# Side-chain replacements in an antibody Fv against a phage tail assembly protein

The site on this Marinomonas phage tail assembly protein posed a mixed chemical problem: flexible, positively charged lysines and arginines lay beside nonpolar helical surface and short loops. A binder had to compensate the charges it covered while fitting closely over the uncharged parts. All structures and outcomes were computed rather than measured, with each effect obtained by comparing predicted interfaces.

Target: MSKELLKEKEVALSDGRIVKVRKPKLRDIRIHFSEPNLEERQIAIVGTLAQMTVDELDALDYDDFILLKDTAESFLSSTGAVA

Starting Fv: VH: EVQLVQSGAEVKKPGASVKVSCKASGYDFTDDYIYWVRQAPGQGLEWIGEIDPDDGETNFNEKFKSRATLTVDTSTSTAYLELSSLRSEDTAVYYCARDIFEEYWGQGTLVTVSS VL: DIQMTQSPSSLSASVGDRVTITCKASQNVLSPVAWFQQKPGKAPKGLIRSTSTLESGVPSRFSGSGSGTDFTLTISSLQPEDFATYYCQQLNPNSITFGQGTKVEIK

This is the structural model for those sequences.
């Protein structure tokens, strides 16, 4: 399978919305480094990449949040690099 | 040492455009975002937008999105803000700044819009 | 967009006083808040990033705290060189917002 360098991916949520998730840059992650709780940090990173406010994130079904998180993480798998 | 050096003061008429430059030195220009912020006389700071010099991607304050253009020239390590359709309320000092985590600011460029 | 409202707009205090400036977001913020100091005729200078982390070279009398919608900058013992205007800043998706500023005057 050929991997392309994408700037964003579209995600269809369970309610039919299409959400664009940006490819992460270090800045998108680093702005959340002060959050020591890993789960809260992951939530904040997903919100940044999906361009969602706190209110919008809080309204998501959990499965939809996981889909967005998995989409964000998928950008890293295209390199095959070990962390 | 890191420096951001901006172009000189501008005087413009309403309806014109202005282009402010910001030349960076002392670091790898493509490593960090460049932000643009303005400050009207006696007023607070207002974010205009930002650009990633590595790929040219931008984010804008919605207020400016239709009138502002951010560009970079990596061969000269220079960022540019162009603001079109100027109005008197666009009179301000315009600042460029490097990434908020290793914060360095340009000296500011006064843009005066008057008829 | 998220609006950041600072209070007070200005204050006067004596050298040695404890000064507290608050910044209130119009909704919960995902990102940590930063604080900036600006003296007349100068570009802003970073004081605090990530709500509570002092920037390099910033005196320990400055501190930041807060979460959710409420954030505070504190100067534990005001010094003459602290005469300035202070701004909070937040980063939310596709948006950076500053508070309107708080002018601190030394009596």
């Amino acid at each position: 399978m050929s991997k392309e360098l994408l700037k964003e991916k579209e995600v269809a949520l369970s309610d039919g919305r299409i959400v664009k998730v940006r490819k992460p840059k270090l800045r998108d992650i680093r702005i959340h480094f002060s959050e020591p709780n890993l789960e809260e940090r992951q939530i904040a990173i997903v919100g940044t990449l999906a361009q969602m406010t706190v209110d919008e994130l809080d309204a998501l079904d959990y499965d939809d949040f996981i889909l967005l998180k998995d989409t964000a993480e998928s950008f890293l798998s295209s390199t095959g690099a070990v962390a | 040492e890191v420096q951001l050096v901006q172009s000189g003061a501008e005087v413009k008429k309403p309806g014109a455009s202005v282009k402010v430059s910001c030349k960076a030195s002392g670091y790898d220009f493509t490593d960090d975002y460049i932000y643009w912020v303005r400050q009207a006389p006696g007023q607070g700071l207002e974010w205009i937008g930002e650009i990633d010099p590595d790929d040219g991607e931008t984010n804008f304050n919605e207020k400016f999105k239709s009138r502002a253009t951010l560009t970079v020239d990596t061969s000269t390590s220079t960022a540019y803000l162009e603001l079109s359709s100027l109005r008197s309320e666009d009179t301000a000092v315009y600042y460029c700044a490097r990434d908020i985590f290793e914060e360095y600011w340009g000296q500011g460029t006064l843009v005066t819009v008057s008829s | 967009d998220i609006q950041m409202t600072q209070s007070p707009s200005s204050l006067s205090a004596s050298v040695g006083d404890r000064v507290t400036i608050t910044c209130k977001a119009s909704q919960n913020v995902l990102s940590p808040v930063a604080w900036f100091q600006q003296k007349p005729g100068k570009a802003p200078k970073g004081l605090i990033r990530s709500t509570s982390t002092l920037e390099s070279g910033v005196p320990s009398r400055f501190s930041g705290s807060g979460s959710g919608t409420d954030f505070t900058l504190t100067i534990s013992s005001l010094q003459p060189e602290d005469f300035a205007t202070y701004y909070c800043q937040q980063l939310n998706p596709n948006s950076i917002t500053f508070g309107q500023g708080t002018k601190v005057e030394i009596k």

Numbering runs sequentially along each chain. H: and L: mark the antibody's heavy and light chains, and residues without a prefix belong to the target.

In the starting model, H:Asp52, H:Asp55 and H:Glu57 formed salt bridges with Lys25, to which H:Tyr33 also hydrogen-bonded, and H:Glu50 paired with Arg27. H:Phe101, L:Pro32 and L:Leu91 surrounded helical Ile31. CDR-L1 reached Ala44 and Val54, and CDR-L3 met Gln51. Each mutant was made from, and compared with, the best design so far, called the working design.

## 1. H:E50F + L:P32L

This mutant ranked lower than the starting design. H:Glu50 in CDR-H2 had neutralized Arg27, and L:Pro32 in CDR-L1 had rested against Ile31. Phenylalanine cannot form that salt bridge, and leucine lacks proline's restraint on the backbone. Either could have mattered, but the mutant could not be placed reliably on the target.

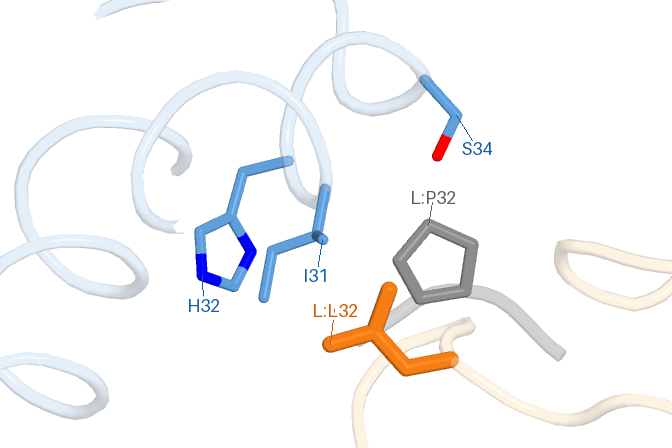
L:P32L near Ile31, His32 and Ser34, with the old side chain in gray, the new one in orange and target residues in blue. The close-ups each come from a single predicted structure, whose polar contacts are dashed; the text goes by what most predictions agree on, which may be fewer bonds.

## 2. H:D99I + L:N28V

The predicted effect of these two replacements was negative. H:Asp99 in CDR-H3 had only grazed Arg27, while L:Asn28 in CDR-L1 had lain against Val54. Both became branched hydrocarbons, removing a charge and an amide. No dependable pose emerged, so their contributions remained unresolved.

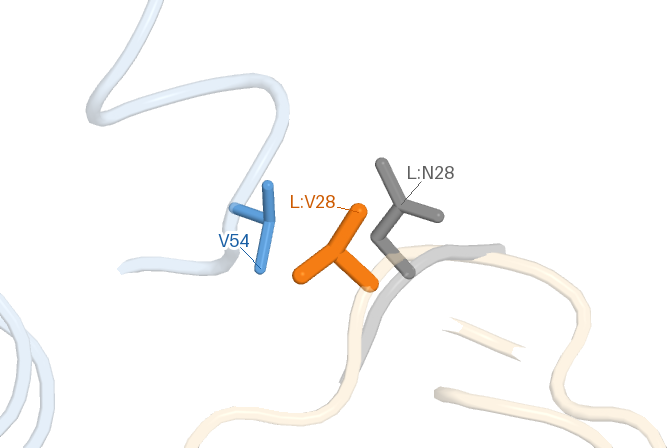
L:N28V beside Val54, with the mutant superimposed on the earlier design's pose.

## 3. H:D99N + L:S31N

Asparagine at both positions gave a poorer predicted binder, again with an uncertain pose. H:Asp99 had made only marginal contact with Arg27, as had L:Ser31 with Ile31 and His32. H:D99N kept the shape but removed the charge, hinting that an acid mattered there, although the CDR-L1 replacement could also have been responsible.

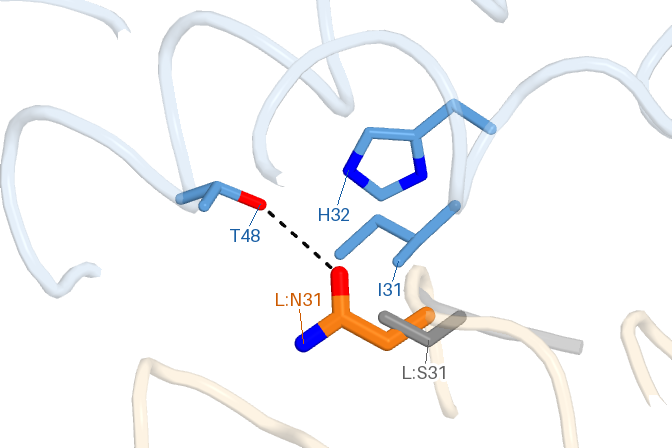
L:S31N with Ile31, His32 and Thr48.

## 4. L:P32A + L:S50Y

This pair left the ranking essentially unchanged. Alanine gave up the proline's contact with Ile31, while L:Tyr50 in CDR-L2 reached Ile31 and Ser34, where serine had only brushed the latter. L:Pro93 also lost its packing against Gln51. Gains and losses may have cancelled, and the starting design was retained.

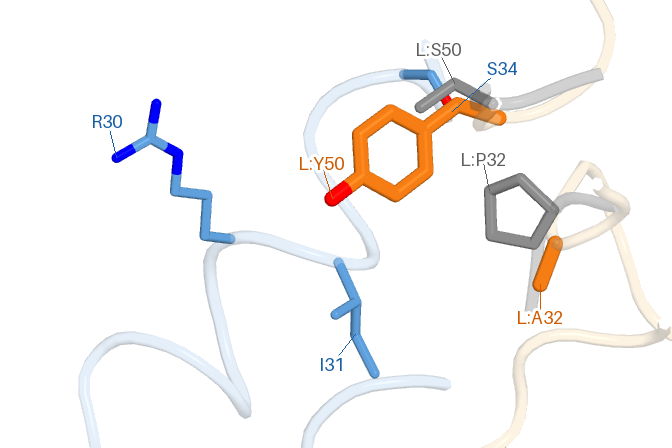
L:S50Y and L:P32A near Arg30, Ile31 and Ser34.

## 5. H:D52Q + L:P32N

The mutant ranked about level with the working design and was not adopted. Neutral H:Gln52 lost the salt bridge to Lys25, but nearby H:Asp54 formed one, suggesting that the acidic loop had some redundancy. L:Asn32 only skimmed Ile31 and His32, while L:Pro93 gained contact with Thr48.

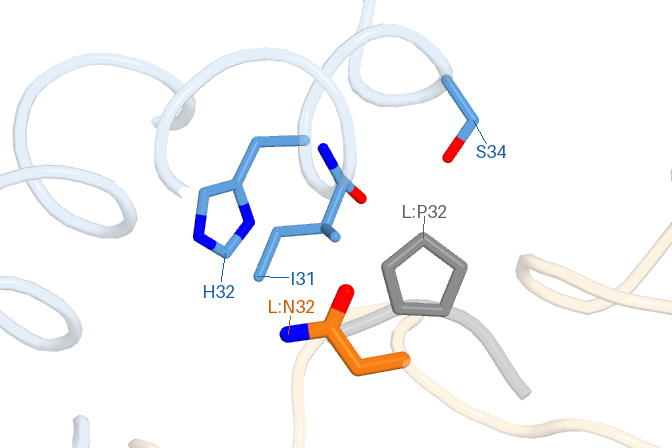
L:P32N with Ile31, His32 and Ser34.

## 6. H:E50D + L:L30Y

The modelled interface deteriorated with this pair, and no reliable pose was found. Aspartate kept the charge of H:Glu50 but may have been too short to reach Arg27. Tyrosine may have fitted poorly where L:Leu30 had nestled against Ala44, Gly47 and Val54. Neither explanation was isolated.

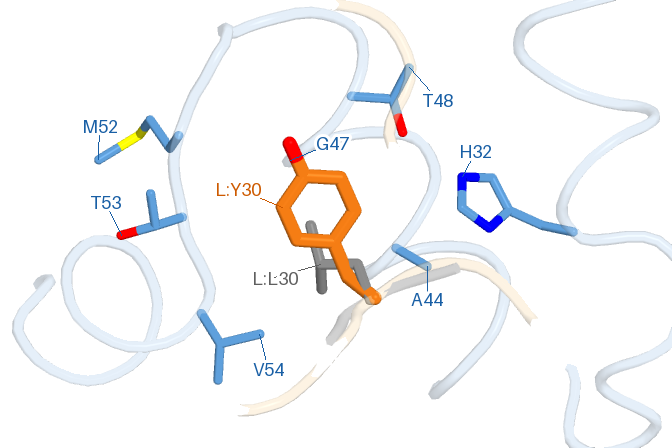
L:L30Y among residues including Ala44, Gly47 and Val54, with the mutant superimposed on the earlier design's pose.

## 7. L:V29Y

With this single replacement the modelled interface improved greatly. Valine in CDR-L1 had scarcely reached Val54, whereas tyrosine lay along the loop formed by Gln51, Met52 and Thr53. L:Asn28 also gained a backbone-to-backbone hydrogen bond with Val54, and L:Leu91 met Arg27. The broad ring probably covered surface that valine could not reach and helped seat the neighbouring backbone. This mutant became the working design.

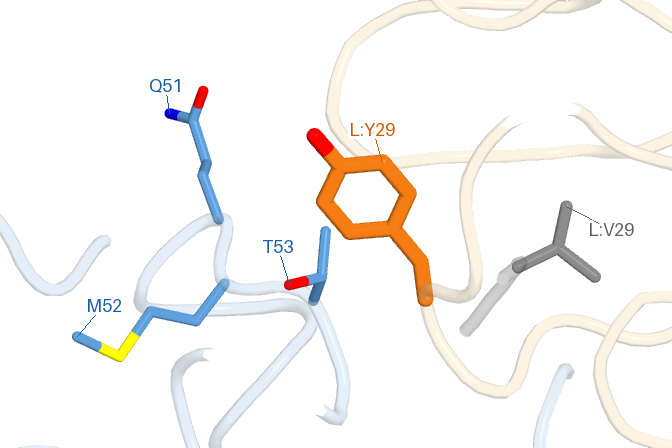
L:V29Y against Gln51, Met52 and Thr53, with the old binder superimposed on the new pose.

## 8. H:E57D + L:S31V

These replacements produced a better predicted binder, and both were carried forward. H:Glu57 had paired with Lys25 alone, but the shorter aspartate bridged both Lys7 and Lys25. L:Ser31 by now had no stable contact, whereas valine placed nonpolar surface against Ile31. H:Ile100 also reached Ile31, and the L:Pro93 backbone hydrogen-bonded to Arg22. Both replacements suited their surroundings, so the credit could not be divided.

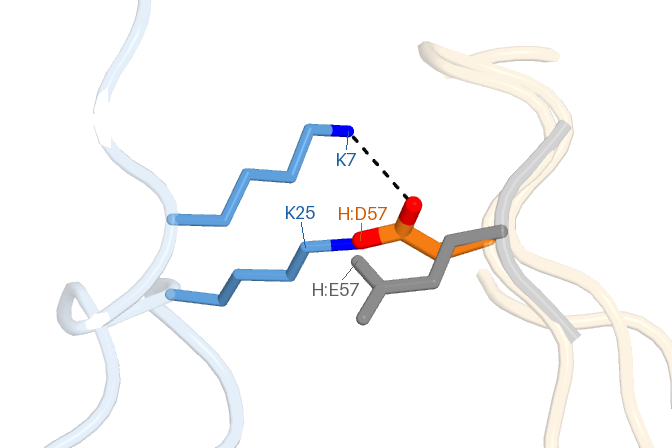
H:E57D with Lys7 and Lys25.

## 9. H:F101Y + L:V31Y

The double tyrosine mutant ranked far lower. H:Tyr101 in CDR-H3 kept the phenylalanine's contacts with Arg30 and Ile31 and hydrogen-bonded to the Ile31 backbone, but lost Arg27. L:Tyr31 reached beyond Ile31 to His32 and Thr48, and L:Pro93 gained contacts with Arg27 and Ile31. However, L:Leu91 lost those same two residues, and L:Leu30 lost a backbone hydrogen bond to His32. The added bulk may have displaced interactions worth more than those it created.

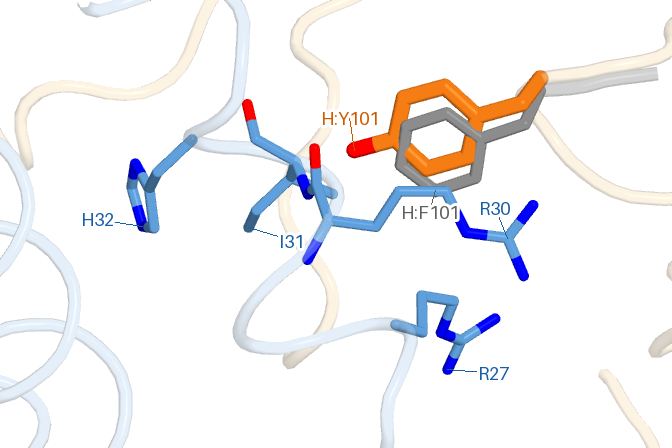
H:F101Y near Arg27, Arg30, Ile31 and His32.

## 10. L:P93G + L:N94E

The predicted effect of this CDR-L3 pair was positive, and it became the working design. L:Glu94 exchanged the asparagine's hydrogen bond to Gln51 for packing and a salt bridge with Arg22, on a target strand. Glycine gave up the proline's packing against Thr48 and Gln51 and its backbone bond to Arg22, while H:Ile100 lost Ile31. The new charge pair plausibly outweighed these losses, perhaps helped by glycine's flexibility, but neither replacement was tested alone.

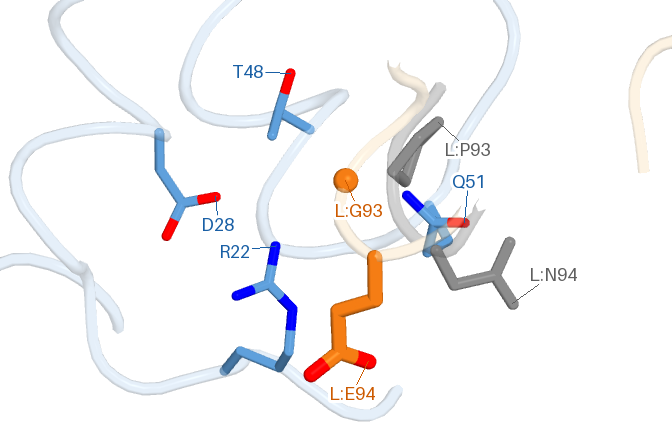
L:P93G and L:N94E with Arg22, Asp28, Thr48 and Gln51.

## 11. L:L30F

Phenylalanine at this CDR-L1 position made a poorer predicted binder. Like leucine, it contacted Ala44 and Val54 and hydrogen-bonded through its backbone to His32, so the contacts did not explain the decline. Together with the earlier mutant containing L:L30Y, the result suggested that this patch suited leucine better than a flat ring.

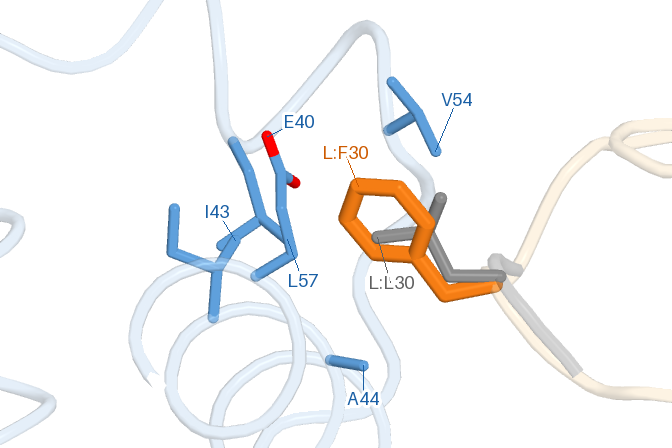
L:L30F near Glu40, Ile43, Ala44, Val54 and Leu57.

## 12. H:D57F + H:D99G

The modelled interface deteriorated sharply when these two acids were replaced. H:Phe57 lay against Lys7 but could not reproduce the salt bridges to Lys7 and Lys25. Glycine lost the faint contacts of H:Asp99 with Arg27 and Arg30 and may have loosened CDR-H3. Removing two negative charges opposite a basic surface was a likely cause.

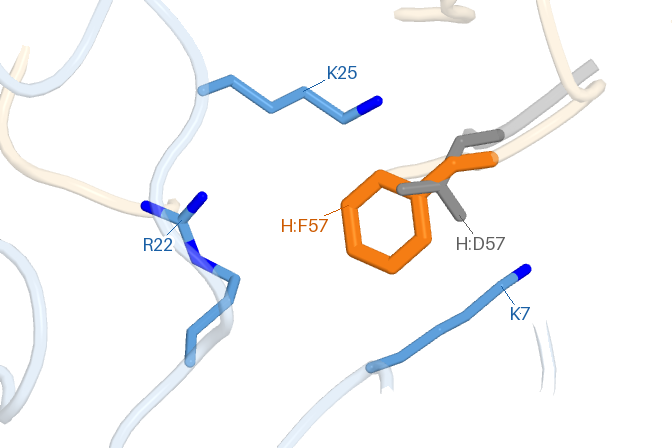
H:D57F with Lys7, Arg22 and Lys25.

## 13. L:Q27R

This replacement had no appreciable predicted effect and was not kept. Glutamine and arginine in CDR-L1 both rested against Thr53. The added charge found no partner, and either long side chain apparently supplied similar packing.

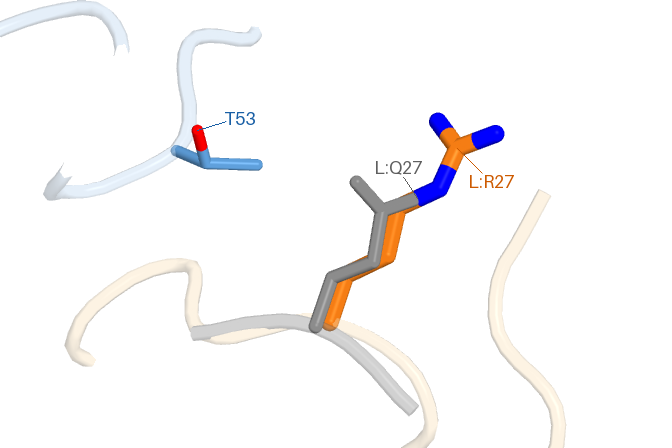
L:Q27R beside Thr53.

## 14. H:D99E

Lengthening this acid by one methylene gave a mutant that ranked lower. Glutamate lost the aspartate's slight contacts with Arg27 and Arg30. H:Phe101 also lost Arg27, and L:Pro32 lost Ile31. Because the charge was preserved, this isolated replacement suggested that aspartate's geometry helped organize its neighbours. Such a role would also fit the lower-ranked mutants carrying isoleucine, asparagine or glycine here.

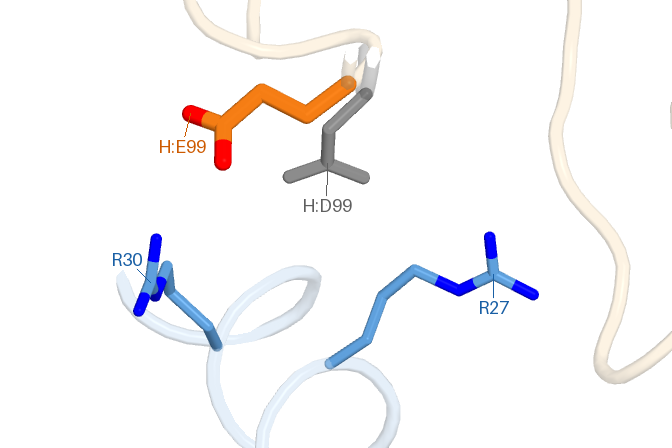
H:D99E near Arg27 and Arg30.

## 15. H:Y33E + L:V31S

The predicted effect of this pair was strongly negative. H:Tyr33 in CDR-H1 had hydrogen-bonded to Lys25 and lain against both Lys25 and Arg27. Glutamate formed a salt bridge with Lys25 but lost Arg27, and H:Asp55 lost its own bridge to the lysine. L:Ser31 only grazed His32, much as valine by then did. L:Leu30 lost its backbone bond to His32, although L:Gly93 gained one to Arg22. Another acid seemed to compete for Lys25 while sacrificing the ring's packing.

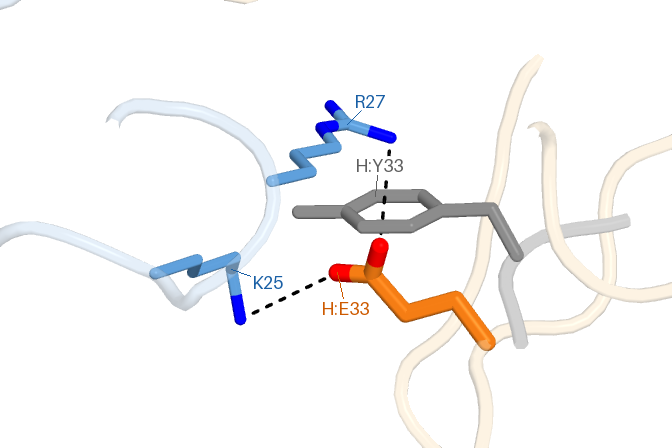
H:Y33E with Lys25 and Arg27.

## 16. H:Y33D + L:G93P

This mutant was a much poorer predicted binder. H:Asp33 paired with Arg27 but lost the tyrosine's packing and its hydrogen bond to Lys25. The restored L:Pro93 only brushed Arg27 and Thr48, where glycine had also lightly touched Arg22, Asp28 and Gln51. The pose shifted, and H:Asp55 again lost Lys25. Both mutants with an acid in place of H:Tyr33 thus pointed to the value of the ring, although each carried a second replacement.

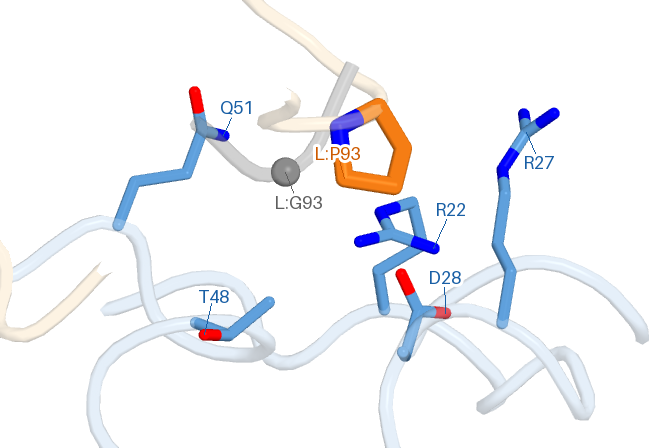
L:G93P with Arg22, Arg27, Asp28, Thr48 and Gln51.

## The resulting design and the target's preferences

The best design was mutant 10, which carried H:E57D + L:V29Y + L:S31V + L:P93G + L:N94E. It ranked far higher than the starting design, and its interface was predicted with confidence.

Final Fv: VH: EVQLVQSGAEVKKPGASVKVSCKASGYDFTDDYIYWVRQAPGQGLEWIGEIDPDDGDTNFNEKFKSRATLTVDTSTSTAYLELSSLRSEDTAVYYCARDIFEEYWGQGTLVTVSS VL: DIQMTQSPSSLSASVGDRVTITCKASQNYLVPVAWFQQKPGKAPKGLIRSTSTLESGVPSRFSGSGSGTDFTLTISSLQPEDFATYYCQQLNGESITFGQGTKVEIK

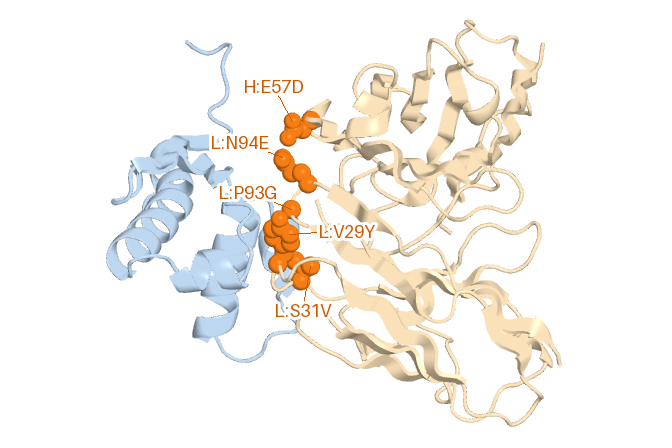
The final complex, with the target in pale blue, the binder in pale orange and side chains that differ from the start as orange spheres.

On the basic face, the predictions favored well-placed carboxylates: H:Asp52, H:Asp55 and H:Asp57 around Lys25, the last also reaching Lys7, with H:Glu50 at Arg27 and L:Glu94 at Arg22. They also favored an aromatic hydrogen-bonding residue, H:Tyr33, across Lys25 and Arg27, and aspartate specifically at H:99, despite its slight direct contact.

On the uncharged surface, the clearest predicted gain came from L:Tyr29 along Gln51, Met52 and Thr53, beside the backbone bond from L:Asn28 to Val54. The preferred design kept L:Leu30 against Ala44 and Val54, and nonpolar H:Phe101, L:Leu91 and L:Pro32 around Ile31. L:Gln27 tolerated change, and L:Pro32 and H:Asp52 appeared to do so within paired replacements.

The predictions argued against rings at L:30, tyrosines together at H:101 and L:31, stripping acids from H:57 and H:99, and trading H:Tyr33 for another acid. They favored reaching uncovered surface and unpaired charges while leaving the existing packing and backbone hydrogen bonds largely intact.